# Fitting an antibody to a bacterial immunity protein

An aspartate on a helix near the target's N-terminus sits against the antibody's CDR-L3 loop, held by both a salt bridge and a backbone hydrogen bond. The target is a contact-dependent growth inhibition system immunity protein from Nocardiopsis dassonvillei, or possibly one domain of it, and the binder is an antibody Fv.

Target: MNRYKYRYDMIEHLFTAYLHQDWTIDGDSLEEVFQNVEPLQLLAPKIHGQIGQLLEENPTNEELEELFWGQWQTGYEPDDPEGEDWVGTLKRIMDICEGYMDKKSSREGE

Starting design: VH: QVQLVQSGAEVKKPGSSVKVSCKVSGGNFKDDEFNWVRQAPGQGLEWMGRIIPVLGEINYAQKFQGRVTITADESTSTAYMELSSLRSEDTAVYYCARLDLAFNDYIWGQGTMVTVSS VL: DIQMTQSPSSLSASVGDRVTITCQASQDVGGSVNWYQHKPGKAPNLLISDASNLQTGVPSRFSGSGSGTHFTFTISSLQPEDIATYYCQHDRFFHPLTFGQGTKLEIK

Folding the sequences together gives this model.
């Protein structure tokens, strides 16, 4: 039923390994989790790319709820006081990732 | 630029072990993924395993589970692959391949010929 | 492990021909498929990453497409220097990587 379950392994990793049921141990917000968890900073380009690919498929919020809560069982909930849905959450994660991608712009092959 | 230089060719007897090194110059060693791939004469490419030091991830192909050990030494920027209980079927060219996780850029070592003969 | 089944296992074509090689994954791998060219005595050479991304310095006659379980690699106009064995490979991040069995390409 869920056509995305096995397709986006970097997104799955983020939400199952870091945004698990006790995710606030690493920070009080998505921004703080990325700031405090060095592996996520390194993986930011891959996470960004896969979220972009997922959003290009135009998933419905119902499909994303089934994926994140039904299949992957993330502990994270879209920011309810802000009225954010899963698409908005994914776009915010892309923005966070972009902050770490710019810092790696030079000299890695040198 | 990143370069991978592997250790030299080896001749081994059945039942022994071989340890191939892959020294990386340039790049940021701890942030890279290192894969080991071999090709026996007349055969296709065969993935053996990988290590991703910053994530603490080590994965082995099921075929080699129990015989292969992959390690990394950040202080020397060197990845290692050790294959034990060698058989004549393990005669192959062994490659290391480095993936820059940020840019999906694969760079391959020159290969190491390992010959297993009695 | 995710199995990659490549077709055909060998192929003979003339210079200028369009060549197509396919690869089937045993389960959904998204777009995480790479295509390699391998010539004897050389390290494998990555041509295409993420199903369709042409690597820097690779001629534009090479292309790839597909997602999920079915992938296609194409040489639009075969050149003499394209004699090699070609491999598909998935690189799904938390799975053991696997290669297809290879397609040996020869010029008639």
């Amino acid at each position: 039923m869920n056509r995305y379950k096995y397709r986006y392994d970097m997104i799955e990793h983020l939400f199952t390994a870091y945004l698990h049921q006790d995710w606030t141990i690493d920070g009080d917000s998505l921004e703080e989790v990325f700031q405090n968890v060095e592996p996520l900073q390194l993986l930011a380009p891959k996470i960004h790319g896969q979220i972009g690919q997922l959003l290009e498929e135009n998933p419905t919020n119902e499909e994303l709820e089934e994926l994140f809560w039904g299949q992957w069982q993330t502990g994270y909930e879209p920011d309810d006081p802000e009225g954010e849905d899963w698409v908005g959450t994914l776009k915010r994660i892309m923005d966070i990732c972009e902050g770490y991608m710019d810092k790696k712009s030079s000299r890695e092959g040198e | 630029q990143v370069q991978l230089v592997q250790s030299g060719a080896e001749v081994k007897k059945p039942g022994s072990s071989v340890k191939v090194s892959c020294k990386v110059s340039g790049g940021n060693f701890k942030d890279d993924e290192f894969n080991w791939v071999r090709q026996a004469p007349g055969q296709g490419l065969e993935w053996m395993g990988r290590i991703i030091p910053v994530l603490g991830e080590i994965n082995y192909a099921q075929k080699f589970q129990g015989r292969v050990t992959i390690t990394a030494d950040e202080s020397t920027s060197t990845a290692y692959m050790e294959l034990s209980s060698l058989r004549s079927e393990d005669t192959a060219v062994y490659y290391c391949a480095r993936l820059d996780l940020a840019f999906n850029d694969y760079i391959w070592g020159q290969g190491t010929m390992v010959t297993v003969s009695s | 492990d995710i199995q990659m089944t490549q077709s055909p296992s060998s192929l003979s074509a003339s210079v200028g021909d369009r060549v197509t090689i396919t690869c089937q994954a045993s389960q959904d791998v998204g777009g995480s498929v790479n295509w390699y060219q391998h010539k004897p005595g050389k390290a494998p050479n990555l041509l295409i990453s993420d199903a369709s991304n042409l690597q820097t310095g690779v001629p534009s006659r090479f292309s790839g497409s597909g997602s999920g379980t079915h992938f296609t690699f194409t040489i639009s106009s075969l050149q003499p220097e394209d004699i090699a064995t070609y491999y598909c490979q998935h690189d799904r991040f938390f799975h053991p990587l696997t290669f297809g069995q290879g397609t040996k390409l020869e010029i008639k």

Every structure and every change in binding described here is computed, not measured. Residues are numbered sequentially along each chain. Each candidate is compared with the parent sequence, meaning the best design so far.

## 1. Light-chain glycine 30 to arginine

Problem: Gly30 in CDR-L1 only grazes the target's Arg7. What happens when it gains a long, positive side chain?

Solution: The candidate ranks far worse. The model cannot place it confidently, so its contacts are unknown. The position may depend on glycine's small size or backbone freedom.

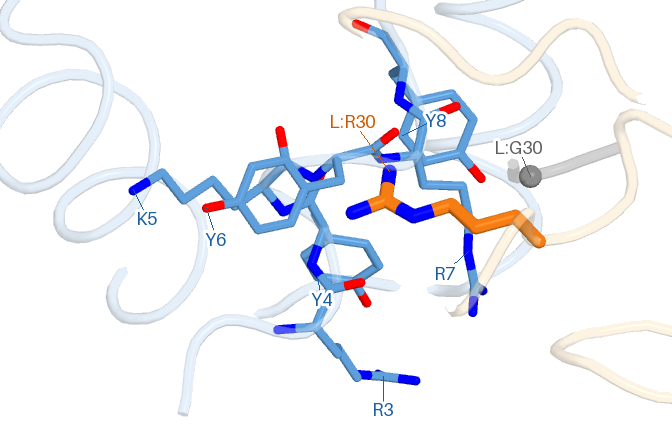
Light-chain glycine 30 to arginine, overlaid on the parent's pose near target Tyr6 and Arg7, with the old side chain gray, the new one orange and target residues blue. Only one of the repeated predictions is pictured each time, with dashes for its possible hydrogen bonds; the text counts only contacts that most of the models share.

## 2. Light-chain phenylalanine 93 to leucine

Problem: Phe93 in CDR-L3 rests against target Met10 and Leu43, and its backbone hydrogen-bonds to target Asp9. How does leucine compare?

Solution: The mutation is expected to reduce affinity. No reliable pose emerges, but a plausible reading is that leucine, though hydrophobic, cannot cover this patch as a broad ring does.

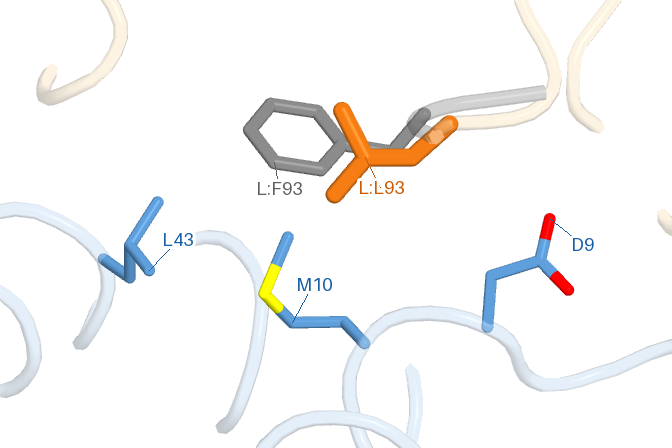
Light-chain phenylalanine 93 to leucine, with target Asp9, Met10 and Leu43.

## 3. Heavy-chain lysine 30 to arginine

Problem: Lys30 in CDR-H1 forms a salt bridge with target Glu38. Does the choice of positive side chain matter?

Solution: Predicted binding is about the same, and the parent stays. Arginine also pairs with Glu38, and its guanidinium group apparently offers no advantage over lysine's amine.

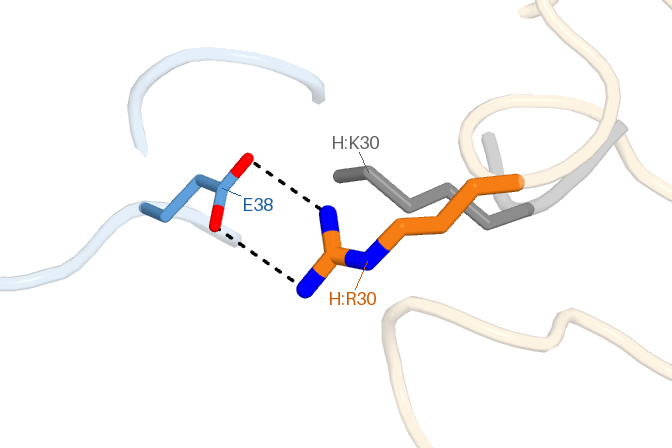
Heavy-chain lysine 30 to arginine, with target Glu38.

## 4. Light-chain glycine 31 to tyrosine

Problem: Gly31 in CDR-L1 has no consistent contact with the target. What does a large aromatic residue do here?

Solution: This candidate is expected to be a stronger binder and becomes the parent sequence. Tyr31 lies against target Gln53, probably adding buried surface where glycine contributes none.

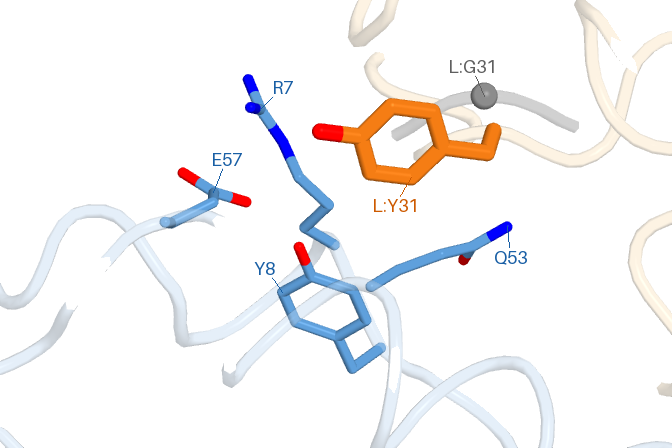
Light-chain glycine 31 to tyrosine, with target Arg7, Tyr8, Gln53 and Glu57.

## 5. Light-chain phenylalanine 93 to leucine

Problem: With light-chain Tyr31 in place, Phe93 touches target Lys46 as well as Met10 and Leu43, and keeps its backbone bond to Asp9. How does leucine fare in this setting?

Solution: The result is again a predicted loss, with no dependable pose. The new tyrosine does not seem to make the ring at position 93 dispensable.

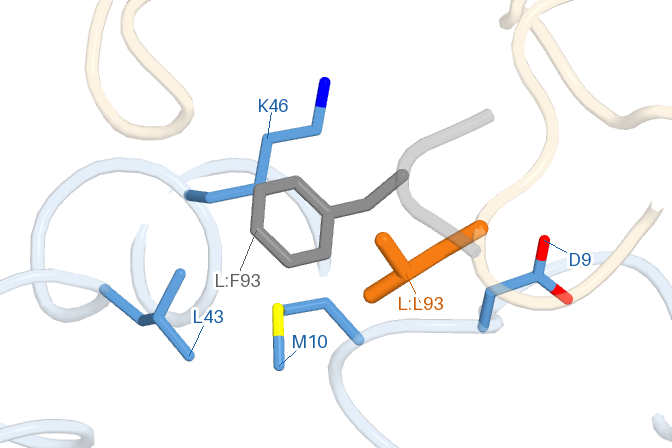
Light-chain phenylalanine 93 to leucine, with target Asp9, Met10, Leu43 and Lys46.

## 6. Light-chain phenylalanine 94 to proline

Problem: Phe94 in CDR-L3 leans on target His13. What follows when proline takes its place?

Solution: The candidate ranks far worse. Its pose is too uncertain to read contacts from. Losing the aromatic surface is a likely cause, and proline's rigid backbone may also distort the loop.

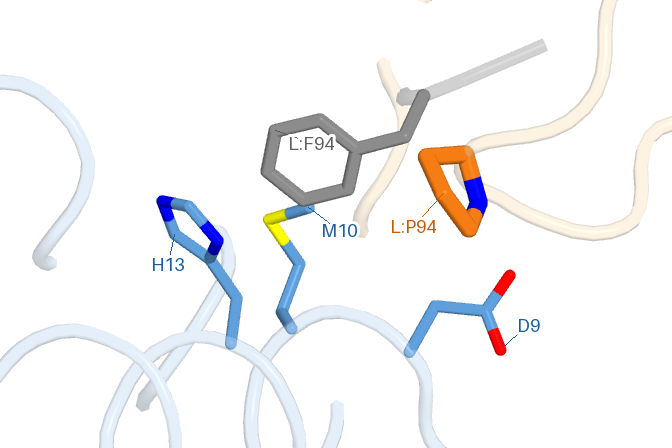
Light-chain phenylalanine 94 to proline, with target Asp9, Met10 and His13.

## 7. Light-chain aspartate 50 to arginine

Problem: Asp50 in CDR-L2 makes no lasting target contact in this parent. What is the effect of reversing its charge?

Solution: A weaker binder is expected. Arg50 only brushes target Arg7, Gln50 and Gln53, and the pose shifts. Light-chain Asp28 loses its salt bridge to target Arg7, light-chain Tyr31 leaves target Gln53, and heavy-chain Leu101 leaves target Leu42. New packing on target Tyr6 and Asp9 does not compensate. A long cation probably fits poorly near the target's positive Arg7 and Lys46.

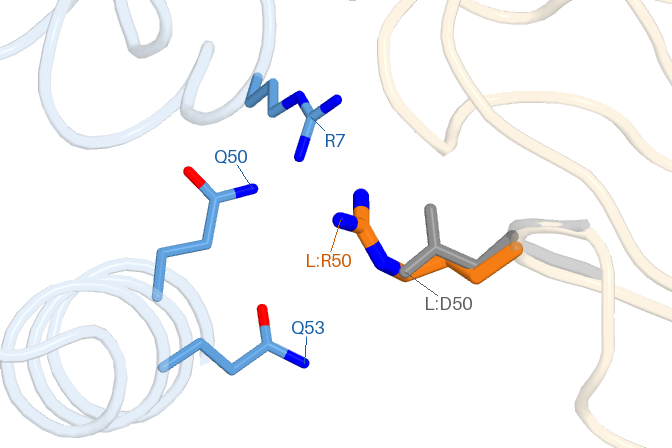
Light-chain aspartate 50 to arginine, with the parent overlaid on the new pose near target Arg7, Gln50 and Gln53.

## 8. Light-chain phenylalanine 93 to valine

Problem: Phe93 spans target Met10, Leu43 and Lys46 while its backbone bonds to Asp9. How does a compact, branched side chain perform?

Solution: Valine ranks worse. It keeps the backbone bond and touches Asp9 and Met10, but no longer reaches Leu43 or Lys46, although light-chain Arg92 gains packing on target Tyr6. Together with leucine, this suggests that the position needs the ring's size and shape as well as hydrophobicity.

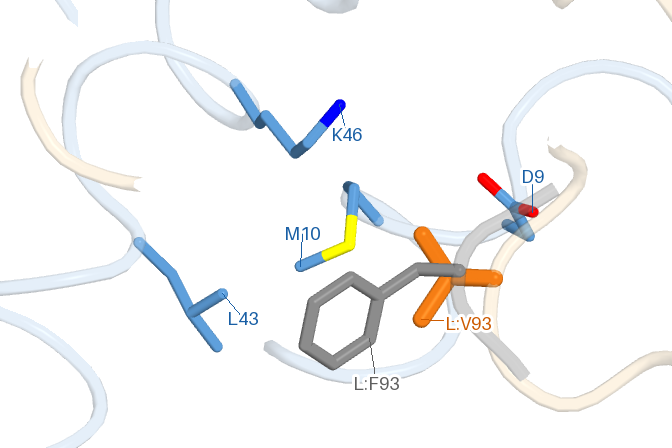
Light-chain phenylalanine 93 to valine, with target Asp9, Met10, Leu43 and Lys46.

## 9. Light-chain arginine 92 to serine

Problem: Arg92 in CDR-L3 lies against target Asp9, forms a salt bridge with it, and hydrogen-bonds to the backbone of target Tyr6. What does a small polar residue change?

Solution: The mutation brings a large predicted gain and is carried forward. Ser92 hydrogen-bonds to Asp9, and the pose shifts so that light-chain Ile2, Gln27 and His90 all meet target Tyr6. Light-chain Phe93 gives up its backbone bond to Asp9. Arginine's bulk may have been blocking a closer fit around Tyr6 that is worth more than the salt bridge.

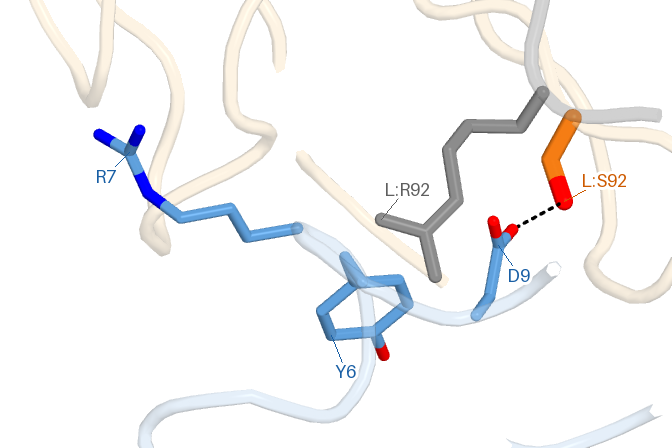
Light-chain arginine 92 to serine, with target Tyr6, Arg7 and Asp9.

## 10. Light-chain phenylalanine 94 to aspartate

Problem: Phe94 now covers target Asp9, Met10 and His13. How does a short acid, able to hydrogen-bond with histidine, compare?

Solution: Affinity is expected to fall sharply. Asp94 touches and hydrogen-bonds to His13 but leaves Asp9 and Met10, and light-chain His95 also loses its packing on Asp9. Gains elsewhere, including the restored backbone bond from light-chain Phe93 to Asp9, do not rescue it. Polar contacts seem a poor exchange for the ring, especially with a negative charge near Asp9.

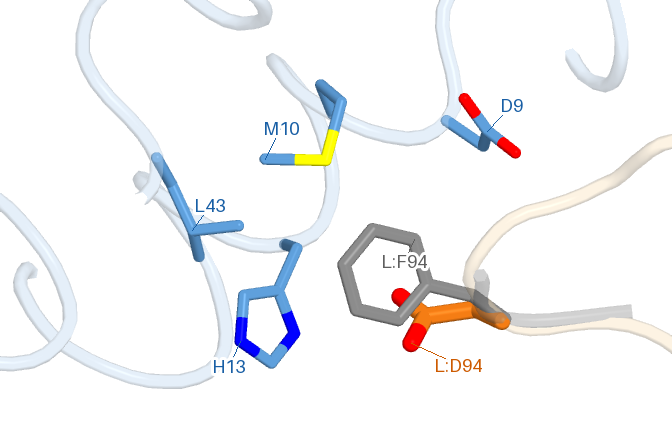
Light-chain phenylalanine 94 to aspartate, with target Asp9, Met10, His13 and Leu43.

## 11. Light-chain aspartate 50 to glutamine

Problem: In the current pose, Asp50 forms a salt bridge with target Lys46. What happens when it becomes neutral?

Solution: The ranking is essentially unchanged, so aspartate stays. The glutamine loses the bridge and only skims target Gln53. That bridge may contribute little, as is common for ion pairs exposed to water. The position seems to tolerate a neutral amide better than arginine.

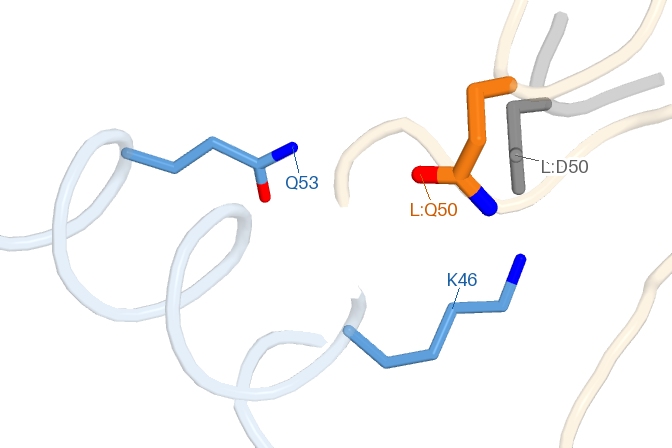
Light-chain aspartate 50 to glutamine, with target Lys46 and Gln53.

## 12. Heavy-chain alanine 102 to glutamate

Problem: Ala102 in CDR-H3 is only just in contact with target Lys104. What does an acid do beside this positive residue?

Solution: There is no clear predicted gain or loss, and the parent is kept. Glu102 finds no stable partner, perhaps because both flexible side chains remain solvated. Nearby opposite charges do not guarantee a salt bridge.

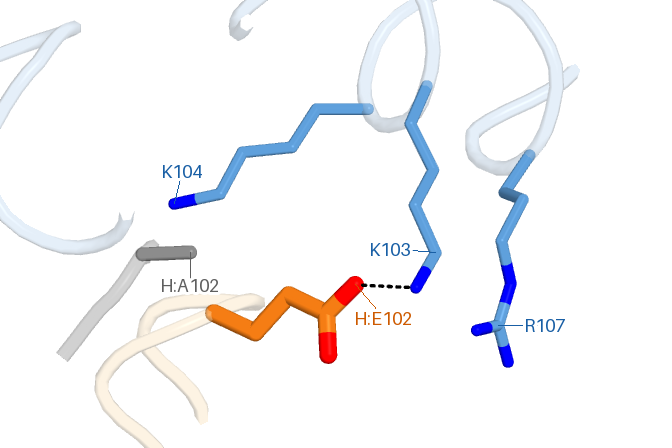
Heavy-chain alanine 102 to glutamate, with target Lys103, Lys104 and Arg107.

## 13. Light-chain serine 32 to glutamine

Problem: Ser32 in CDR-L1 scarcely reaches target Lys46. How does a longer polar side chain fare?

Solution: Glutamine is expected to enhance affinity, and this candidate becomes the parent sequence. Gln32 lies along Lys46 and hydrogen-bonds to it, to target Gln50 and to the backbone of target Tyr6, while light-chain His90 loses its packing on Tyr6. The amide can both donate and accept hydrogen bonds, and the extra length probably lets it link these separate stretches of the target.

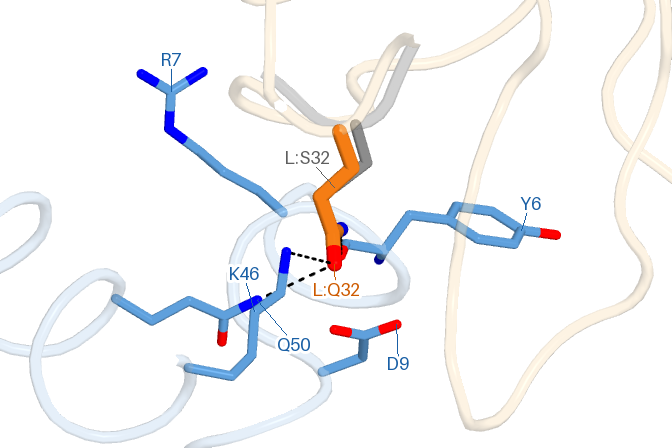
Light-chain serine 32 to glutamine, with target Tyr6, Arg7, Asp9, Lys46 and Gln50.

## 14. Light-chain phenylalanine 94 to glutamate

Problem: Phe94 still sits against target Asp9, Met10 and His13. What happens with an acid longer than aspartate?

Solution: This is a predicted loss. Glu94 touches Asp9 and His13, bonding to the first through its backbone and also hydrogen-bonding to the second, but it misses Met10. Despite some new contacts elsewhere, heavy-chain Val54 and Leu55 let go of target Leu42 and Leu43, respectively, and light-chain Asp50 loses its bridge to target Lys46. As with proline and aspartate, the missing aromatic ring is the likeliest explanation.

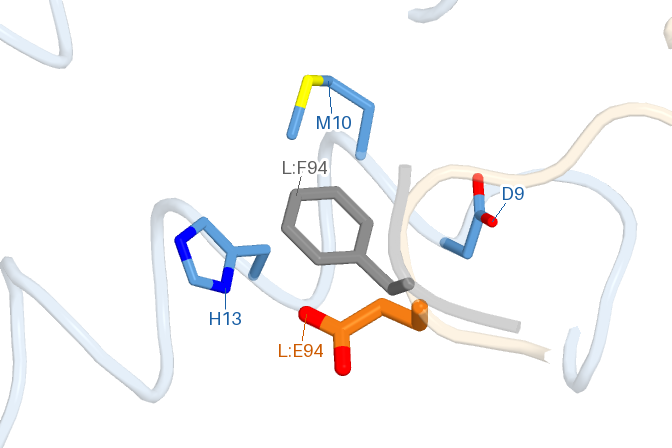
Light-chain phenylalanine 94 to glutamate, with target Asp9, Met10 and His13.

## 15. Heavy-chain alanine 102 to methionine

Problem: Ala102 still makes only glancing contact with target Lys104. What does a long hydrophobic side chain change?

Solution: The candidate ranks about level with the parent and is not kept. Met102 does settle against target Leu42, Pro45 and Lys104, so the contacts do not explain the flat result. With glutamate also neutral, this position appears to have little influence.

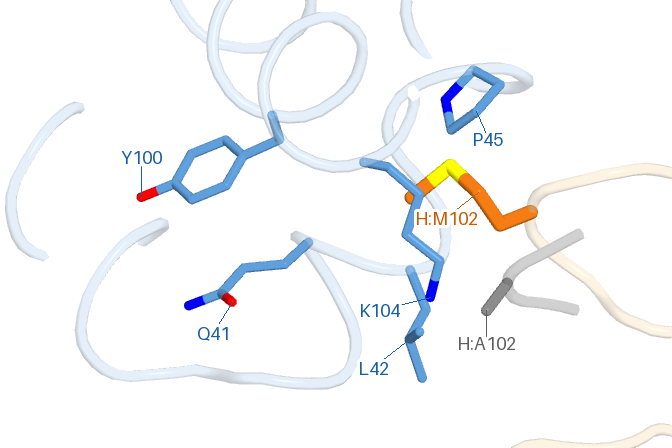
Heavy-chain alanine 102 to methionine, with target Leu42, Pro45 and Lys104.

## 16. Light-chain glycine 30 to aspartate

Problem: Gly30 remains at the fringe of target Arg7. How does a side chain of complementary charge perform?

Solution: A much weaker binder is expected. Asp30 does lie against Arg7 and form a salt bridge, while light-chain Gln32 loses its hydrogen bond to target Gln50. That loss alone hardly explains so large a drop. Since both charges rank far worse here, the loop may need a conformation or close fit that glycine allows.

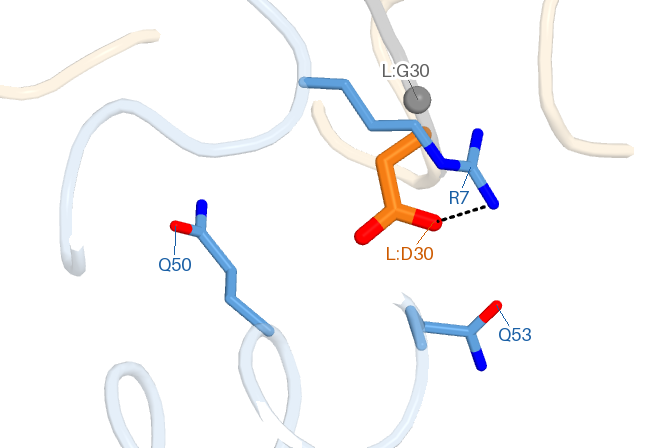
Light-chain glycine 30 to aspartate, with target Arg7, Gln50 and Gln53.

## 17. Heavy-chain lysine 30 to arginine

Problem: Lys30 still pairs with target Glu38. How does arginine compare now that the light chain has changed?

Solution: Expected affinity holds about steady, and lysine stays. This time Arg30 makes no persistent target contact, which suggests that the bridge to Glu38 carries little weight.

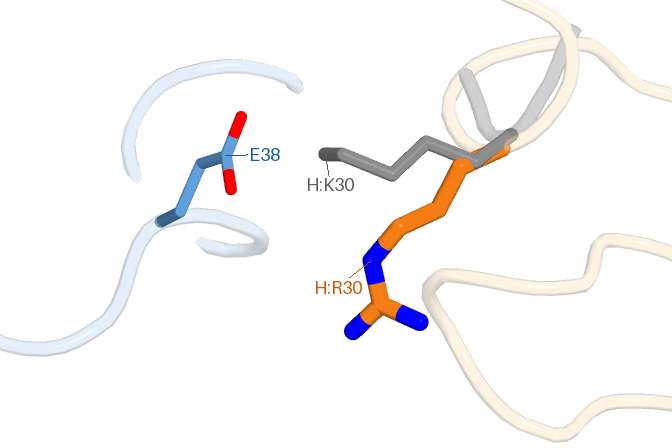
Heavy-chain lysine 30 to arginine, with target Glu38.

## The resulting design

The best design is candidate 13, which carries three light-chain mutations: glycine 31 to tyrosine, arginine 92 to serine and serine 32 to glutamine. It ranks far better than the starting design, and its interface is predicted with confidence.

Final design: VH: QVQLVQSGAEVKKPGSSVKVSCKVSGGNFKDDEFNWVRQAPGQGLEWMGRIIPVLGEINYAQKFQGRVTITADESTSTAYMELSSLRSEDTAVYYCARLDLAFNDYIWGQGTMVTVSS VL: DIQMTQSPSSLSASVGDRVTITCQASQDVGYQVNWYQHKPGKAPNLLISDASNLQTGVPSRFSGSGSGTHFTFTISSLQPEDIATYYCQHDSFFHPLTFGQGTKLEIK

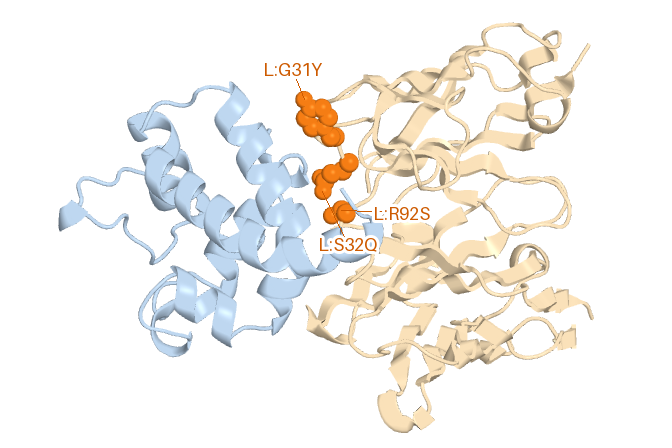
The final complex, with the target pale blue, the binder pale orange and the side chains that differ from the start as orange spheres.

## What this target wants from a binder

The predictions favor an interface carried mainly by CDR-L3 and CDR-L1. Light-chain positions 93 and 94 both prefer phenylalanine, the first over target Met10, Leu43 and Lys46, and the second over target Asp9, Met10 and His13. Light-chain position 92 favors a small polar serine, which bonds to Asp9 and seems to leave room for packing around target Tyr6. In CDR-L1, the favored residues are glycine at 30, tyrosine at 31 against target Gln53, and glutamine at 32 linking the target's Tyr6 backbone, Lys46 and Gln50.

Light-chain Asp28 pairs with target Arg3 and Arg7, and heavy-chain Val54 and Leu55 cover target Pro39, Leu42 and Leu43, though these binder positions are untested. Heavy-chain positions 30 and 102 are indifferent to the mutations tried.

On the light chain, the predictions argue against smaller aliphatic residues at 93, proline or acids at 94, either charge at 30, and arginine at 50 or 92. Salt bridges are a poor guide on this surface, where shape and aromatic packing appear to count for more.